# Shaping a minibinder for ribosomal protein uL13

Our target is uL13, a protein of the large ribosomal subunit, here from Chloroflexota. The site is mostly helical, with neighbouring loops and a strand, and it mixes hydrophobic side chains with lysines and arginines.

Here is the target: MINKLKHYSIKEKNNSEKWVLIDAEGETLGRLASKIAMILMGKNKPSYIPNDITGDFVILINSSKIKVTGKKYSDKEYITHTTRPGSTKVRTFANLIEKKPEYIITKAVKGMLPKNKLSAKMLKRLKIYSGNNHPHQAQLENKSKEVKSDN

And here is our 92-residue starting binder: GAEQAAEDARFAARMKARIRAQLEKEIEALGDPDSDEAEDSKAYIAMVPTDDDDEDMVEILIVLGRILFPGISKEDIEELERIAERARRAAQ

Co-folded model of the target and the binder:
């Protein structure tokens, strides 16, 4: 019957939401994006329920310091005469990471999430910061201890 | 005009397919599916736009093309750059 499953689902959902801090320094893009996607989906939890949001919030710091494999590709610069609009453009992957780390990581994670309506909500739980400071310290101090049992 | 925009869209769609295929080819060639390079290549595939009307599609394709060079030719990368420039000028 539904009342037993409904009660467990409500309590686990309210009590299981955590904030996870991940330091991007030294991580490769692929491993990092995979790890974030798993956490956002909640697949790393025993309470995982498909088609429901059971994942955690992710705080990613030092996002501009991710490693890319194939260093020669990340350092290689391509200069074309036909696309020079009067200013020098640096077109390496490393420069794009430095300028738009949130964009690159978000696109990689988005592509690893299921193609459904929940993915946009999962992506909103990903908070990306280029430096080591972030405004979510209170949430890291285990906000899940503040149980919403009185609802 | 409109004919150029249609030609640009068709070229970008073809490049999207070629870039995905090249990434899959390079993953197959690595031989170790658990390596950091294989994982990064999977992330690059994930970045390939799923919608042809994603406003960032051409910029992402340029980035991926440069990573894949010479598997994606310099001429094709340059054409994507021209398409991006035409789109920026049209938005002004």
């Amino acid at each position: 019957m539904i009342n037993k499953l409904k009660h467990y689902s409500i309590k686990e959902k309210n009590n299981s939401e955590k904030w996870v801090l991940i330091d991007a320094e030294g991580e490769t893009l692929g491993r990092l994006a995979s790890k974030i996607a798993m956490i956002l989906m909640g697949k790393n939890k025993p309470s995982y329920i498909p088609n429901d949001i059971t994942g955690d919030f992710v705080i990613l710091i030092n996002s501009s310091k991710i490693k890319v494999t194939g260093k020669k590709y990340s350092d290689k610069e391509y200069i074309t005469h036909t696309t020079r609009p009067g200013s020098t453009k640096v077109r390496t992957f490393a420069n794009l990471i430095e300028k738009k780390p949130e964009y690159i990581i978000t696109k990689a994670v988005k592509g690893m999430l299921p193609k459904n309506k929940l993915s946009a909500k999962m992506l909103k739980r990903l908070k990306i910061y280029s430096g080591n400071n972030h405004p979510h310290q209170a949430q890291l101090e285990n906000k899940s201890k503040e149980v919403k049992s009185d609802n | 005009g409109a004919e150029q925009a249609a030609e640009d869209a068709r070229f970008a769609a073809r490049m999207k397919a070629r870039i995905r295929a090249q990434l899959e080819k390079e993953i197959e060639a690595l031989g170790d599916p658990d390596s950091d390079e294989a994982e990064d290549s999977k992330a690059y595939i994930a970045m390939v736009p799923t919608d042809d009307d994603d406003e960032d599609m051409v910029e992402i394709l340029i980035v991926l093309g440069r990573i894949l060079f010479p598997g994606i030719s310099k001429e094709d990368i340059e054409e994507l750059e021209r398409i991006a420039e035409r789109a920026r000028r049209a938005a002004q």

Everything we conclude about structure and binding comes from computation, not measurement. Each candidate is made from the best design so far, the parent, and is compared with it. Its swaps carry forward only if it becomes the new parent. Residues belong to the binder unless I call them the target's.

## Where helices 2 and 3 meet the target

We begin with Asp36 to Tyr, Ile67 to Leu and Arg82 to Thr. This candidate is predicted to bind far worse and has no reliable pose. Tyrosine cannot keep Asp36's salt bridge to target Arg31, and leucine reshapes a contact with target Phe93. Arg82 has no steady partner, but we cannot separate the three effects.

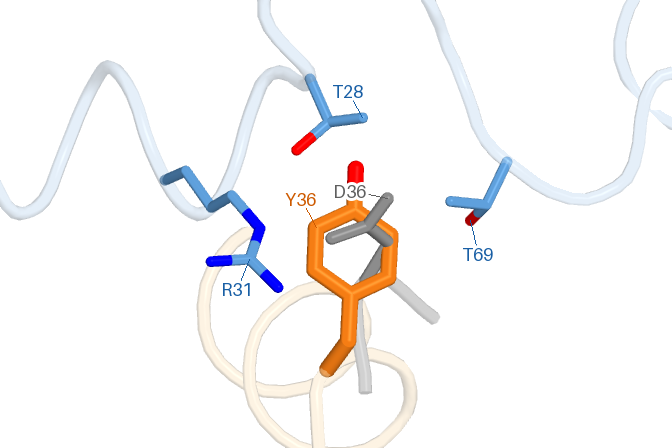
Asp36 to Tyr, with the old side chain gray, the new one orange, and target Thr28, Arg31 and Thr69 blue. Here and below, any dashes link polar atoms that lie close in one sampled model; only those that persist from model to model count as bonds in the text.

Next come Glu37 to Phe and Ala43 to Tyr, which are predicted to destabilize the complex severely. In the parent, these helix 2 residues rest on target Thr69 and Leu29, respectively. Two large rings may not fit there, which could explain why the binder's placement becomes uncertain.

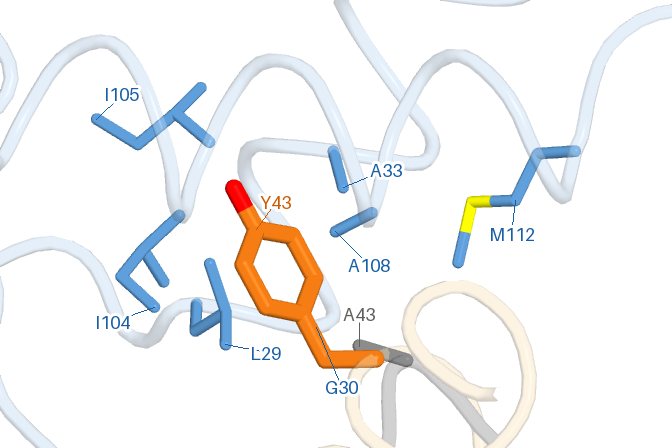
Ala43 to Tyr, beside target Leu29, Ala108 and Met112.

On helix 3, we swap Ile60 to Val and Arg66 to Ala. The pair is predicted to impair binding greatly, leaving no trustworthy arrangement. Ile60 lies against target Tyr103, while Arg66 touches target Tyr78 and hydrogen-bonds to the backbone of target Arg91. Shortening both probably removes useful contact.

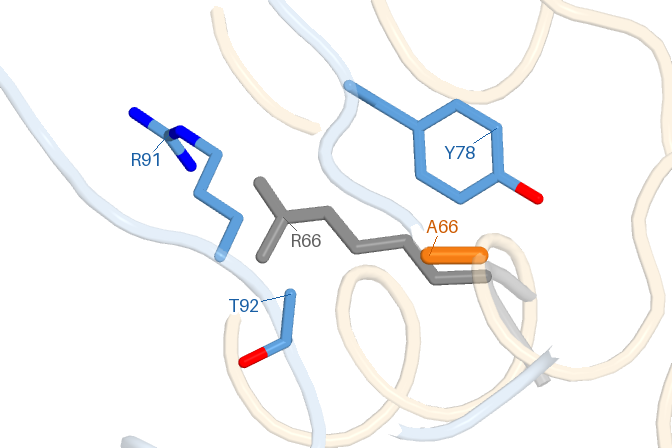
Arg66 to Ala, with target Tyr78, Arg91 and Thr92.

Now take Asp40 to Met with Glu85 to Phe. The candidate is predicted to bind much worse and cannot be placed confidently. Glu85 only grazes target Lys89, but Asp40 hydrogen-bonds to the backbone of target Leu29, Gly30 and Thr69, and to that threonine's side chain. Methionine cannot reproduce this network, making it the likelier cause.

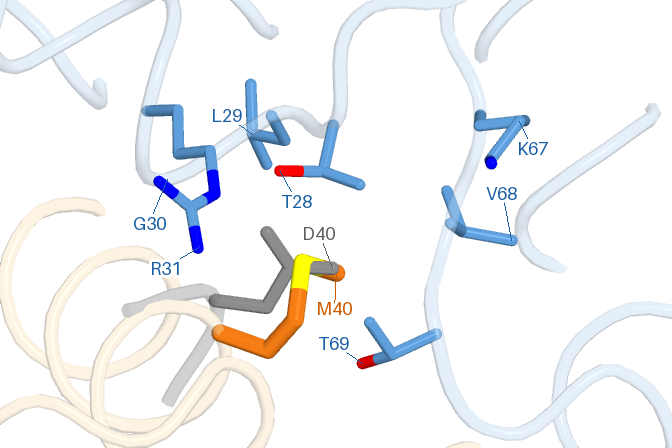
Asp40 to Met, among target Leu29, Gly30 and Thr69.

## Around the target's aromatic residues

Asp53 to Leu and Val63 to Pro together are predicted to improve binding greatly, giving us a new parent. Position 53 has no steady contact before or after. The pose shifts, and where valine met target Phe93 and Leu96, proline meets target Tyr78 and Phe93. Leu64 also reaches target Phe93, Glu26 gains a salt bridge to target Lys72, and Arg66 leaves the like-charged target Arg91. Proline's compact ring may suit those aromatic neighbours, though neither swap is tested alone.

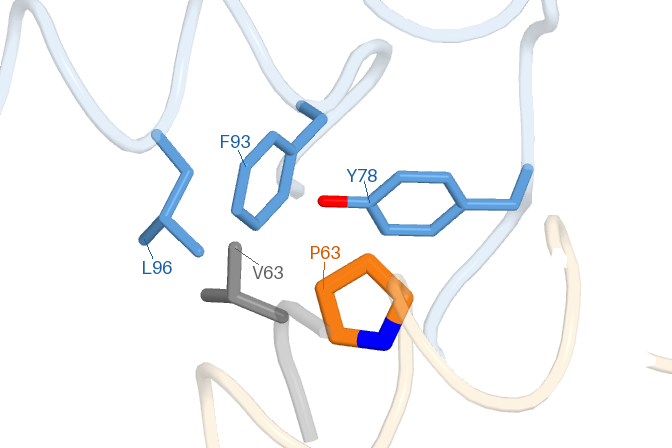
Val63 to Pro, with target Tyr78, Phe93 and Leu96.

From this parent we try Met47 to Phe, Ile60 to Glu and Leu64 to Met. They are predicted to destabilize the complex strongly, and no dependable pose emerges. The original residues cover target Phe93, Tyr103 and Ile104, among others. A rigid ring or a new charge could disturb that largely hydrophobic fit.

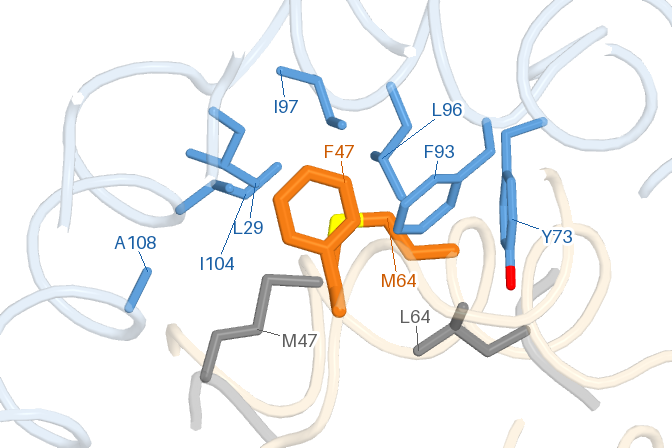
Met47 to Phe and Leu64 to Met, near target Phe93, Ile104 and Ala108.

Another candidate carries Asp40 to Thr, Tyr44 to Asp and Ile67 to Met. It is predicted to bind far worse, with its position unresolved. Besides losing Asp40's carboxylate, it puts a charge where Tyr44 covers target Leu29, Tyr73 and Phe93, a surface Ile67 partly shares. Burying an acid there is probably costly.

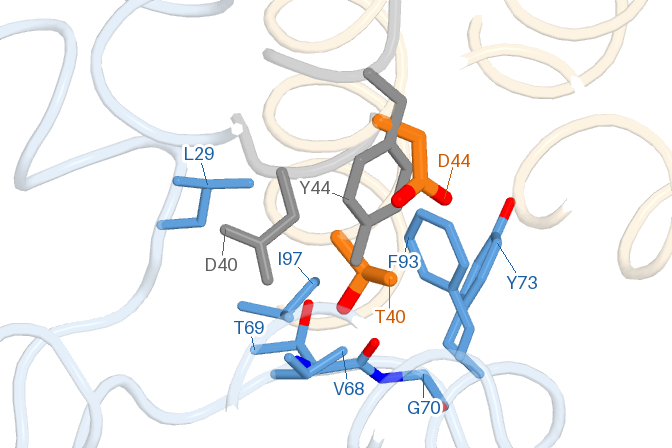
Asp40 to Thr and Tyr44 to Asp, with target Leu29, Thr69, Tyr73 and Phe93.

What about Asp51 to Glu, Pro63 to Phe and Arg66 to Glu? Together they are predicted to impair binding severely. Position 51 stays unengaged, Phe63 reaches target Phe93, Leu96 and Ile104, and Glu66 forms a salt bridge with target Arg91. But the pose shifts: Met47 and Leu64 lose target Phe93, and Ile67 loses target Lys72. The larger ring may be displacing its neighbours.

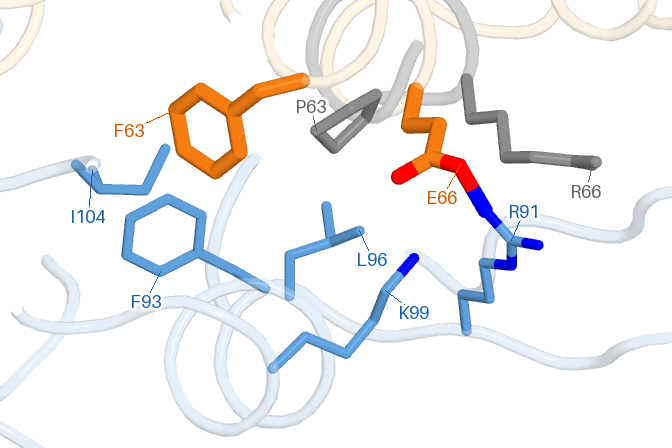
Pro63 to Phe and Arg66 to Glu, beside target Arg91, Phe93 and Leu96.

## The charged rim and its neighbours

Lys25 to Ala, Glu39 to Arg and Pro49 to Gly are predicted to stabilize the complex, and this candidate becomes the parent. Position 25 makes no steady contact, position 39 stays against target Gly30, and Gly49 merely brushes target Lys115. Nearby, Thr50 now meets target Lys110, and Asp52 gains a salt bridge to target Lys107. Meanwhile, Met47 loses target Phe93, and Arg66 loses a backbone hydrogen bond to target Lys76. Perhaps removing the proline lets the following loop settle against the lysines.

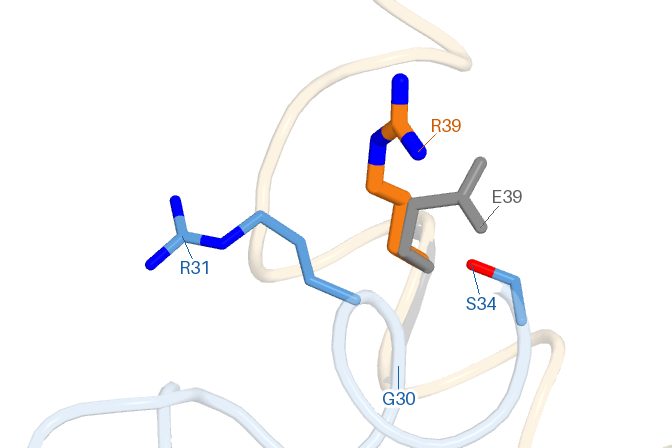
Glu39 to Arg, with target Gly30, Arg31 and Ser34.

With Glu26 to Gln and Glu59 to Lys, binding is predicted to stay about the same, so we keep the parent. Salt bridges to target Lys72 and Lys100 disappear. Gln26 instead hydrogen-bonds to target Tyr73, and Arg66 recovers its bond to target Lys76. Either these compensate or the two bridges contribute little.

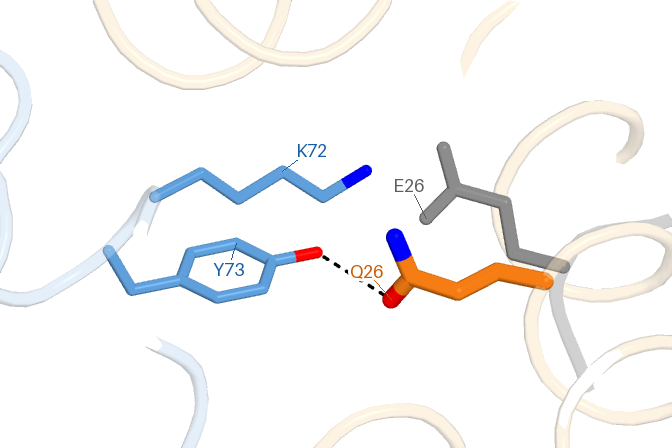
Glu26 to Gln, next to target Lys72 and Tyr73.

We move to Asp36 to Ala, Tyr44 to Leu and Met47 to Ile. This candidate is predicted to bind about as well as the parent, which stays. Ala36 touches target Thr69 and gives up the bridge to target Arg31. Leu44 still covers target Tyr73 and Phe93, and Ile47 meets target Lys107 and Ala108, although Met57 loses some packing. Positions 44 and 47 seem to accept certain other hydrophobic shapes.

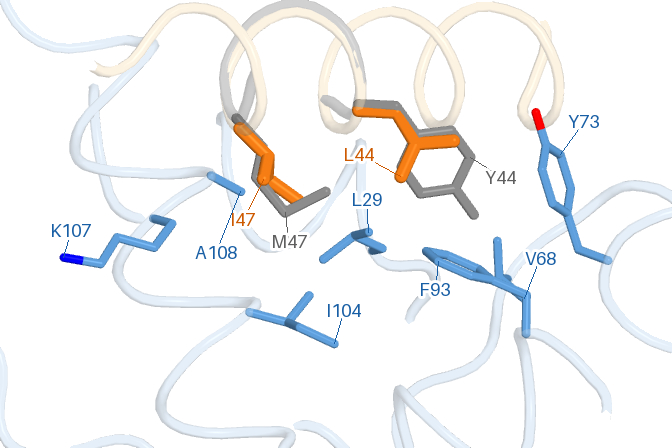
Tyr44 to Leu and Met47 to Ile, among target Tyr73, Phe93, Lys107 and Ala108.

## Along helix 2 and across to helix 3

Swapping Glu37 to Tyr and Asp40 to Ser is predicted to impair binding greatly. Tyr37 finds target Lys71, but Ser40 hardly reaches the aspartate's partners, and Tyr44 loses target Leu29, Tyr73 and Phe93. This suggests that Asp40's hydrogen bonds help seat the helix.

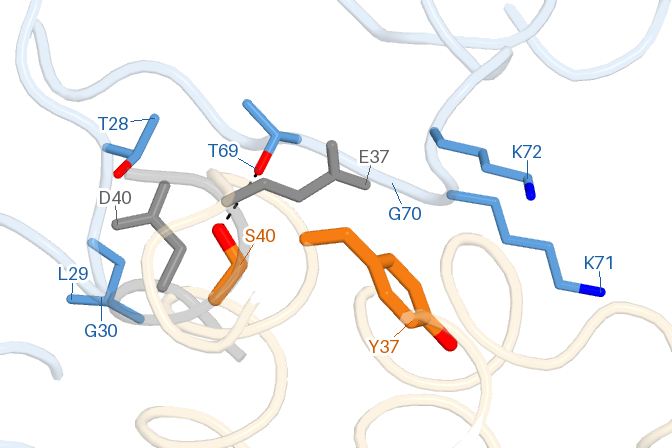
Asp40 to Ser and Glu37 to Tyr, with target Gly30, Thr69 and Lys71.

Consider Met47 to His, Thr50 to His and Leu68 to Tyr. These are predicted to destabilize the complex badly, leaving the pose in doubt. In the parent, Met47 lies along target Ile104 and Lys107, where a polar ring may fit poorly. Added bulk at position 50, by target Lys110, or position 68, by target Tyr73, could also matter.

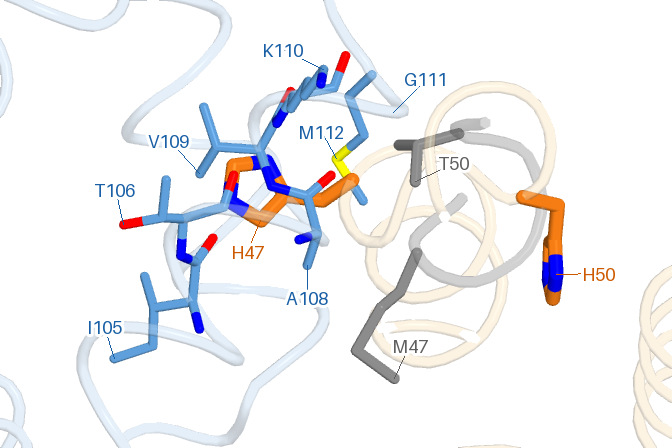
Met47 to His and Thr50 to His, near target Ala108, Lys110 and Gly111.

Met47 to Lys and Pro63 to Val give a candidate that is predicted to bind much worse, with no convincing placement. Lysine brings charge next to target Ile104, and valine removes the ring facing target Tyr78 and Phe93. The starting design has a pose with Val63, so I suspect the lysine contributes.

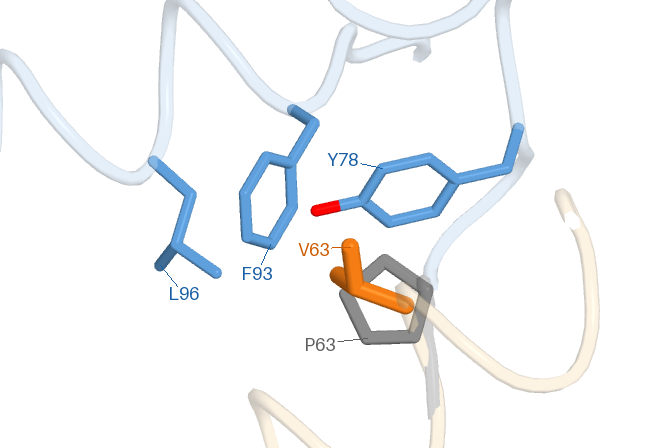
Pro63 to Val, beside target Tyr78, Phe93 and Leu96.

Now we combine Asp40 to Ile, Ala46 to Arg and Ile67 to Leu. The combination is predicted to impair binding severely and yields no reliable new contacts. Isoleucine cannot supply Asp40's hydrogen bonds, and arginine may crowd target Gly111, where alanine sits. The leucine's share is unclear.

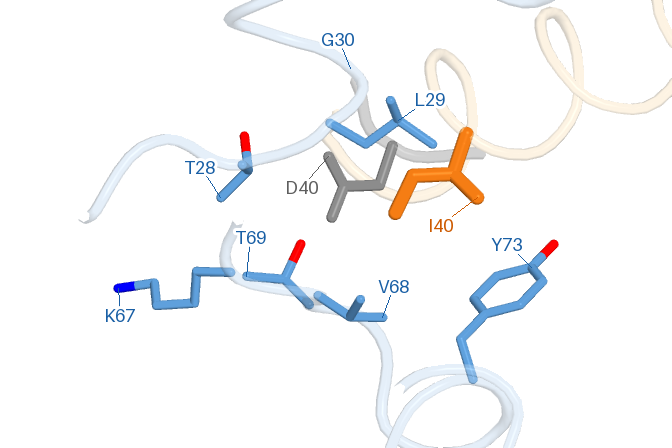
Asp40 to Ile, with target Leu29, Gly30 and Thr69.

Glu26 to Gln, Asp36 to Leu and Asp51 to Glu are predicted to destabilize the complex greatly, and the pose becomes uncertain. The contacts do not explain this well. Salt bridges to target Lys72 and Arg31 go, but we have seen each loss tolerated, and Asp51 has no steady partner. Losing both bridges, or adding bulk at position 36, might be responsible.

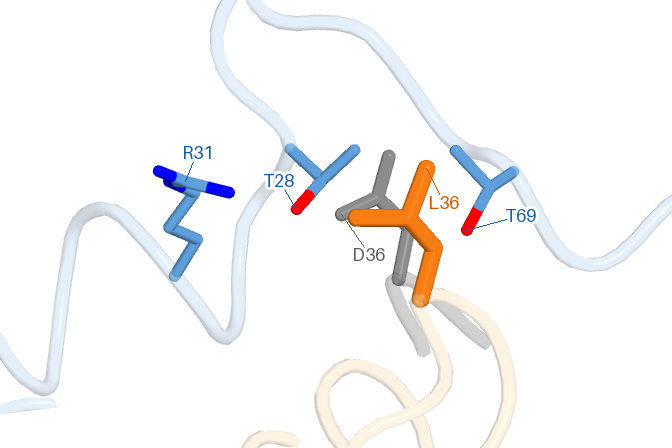
Asp36 to Leu, near target Thr28, Arg31 and Thr69.

With Met47 to His, Gly65 to Leu and Arg66 to Asn, the candidate is predicted to bind far worse and lacks a credible pose. Histidine again replaces methionine beside target Ile104, a plausible mismatch. However, we also shorten the residue touching target Tyr78 and enlarge Gly65, which has no steady contact.

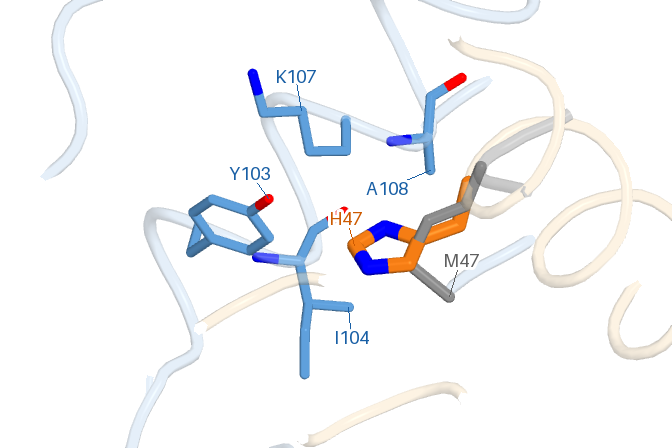
Met47 to His, with target Tyr103, Ile104, Lys107 and Ala108.

Then come Ala43 to Gly, Ala46 to Ser and Leu68 to Ile, which are predicted to impair binding greatly. Ser46 gains hydrogen bonds to the backbone of target Ala108 and Met112, while position 68 remains peripheral. Yet Gly43 only skims target Leu29, and both Arg39 and Asp40 lose interactions with target Gly30. Glycine may cost both packing and helix stability.

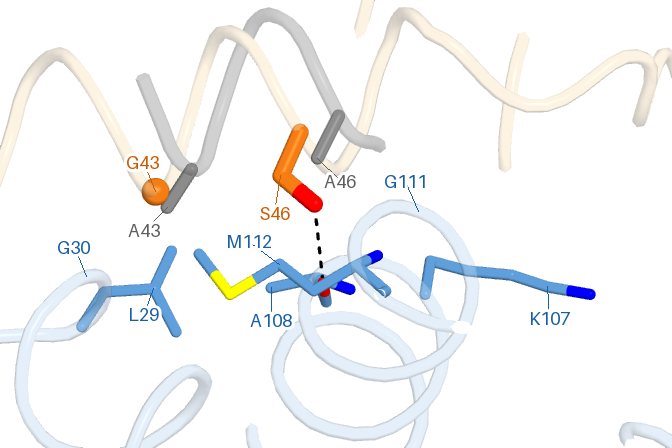
Ala46 to Ser and Ala43 to Gly, among target Leu29, Gly30, Ala108 and Met112.

## The interface as a whole

Our best design carries Lys25 to Ala, Glu39 to Arg, Pro49 to Gly, Asp53 to Leu and Val63 to Pro. It is predicted to bind far better than the start, with a confidently modelled interface.

Here is its sequence: GAEQAAEDARFAARMKARIRAQLEAEIEALGDPDSDEARDSKAYIAMVGTDDLDEDMVEILIPLGRILFPGISKEDIEELERIAERARRAAQ

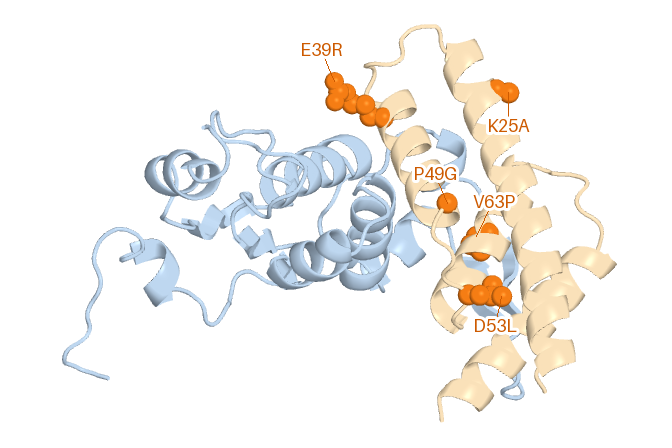
The final complex, with the target pale blue, the binder pale orange, and side chains that differ from the start as orange spheres.

So what does this target want? Because the swaps come in groups, our answers are inferences. On helix 2, the predictions favor aspartate at 40 to bond with the target's backbone, small alanines at 43 and 46, and hydrophobic residues at 44 and 47: tyrosine or leucine at the first, methionine or isoleucine at the second.

On helix 3, they favor Pro63 against target Tyr78 and Phe93, with Ile60, Leu64 and Ile67 completing the hydrophobic face. Around the rim, acids such as Asp52 and Asp56 pair with target lysines, though some salt bridges appear dispensable.

The predictions argue against replacing Asp40, putting charge at 44, 47 or 60, placing rings at 47, or adding bulk at 36, 43, 46 or 63.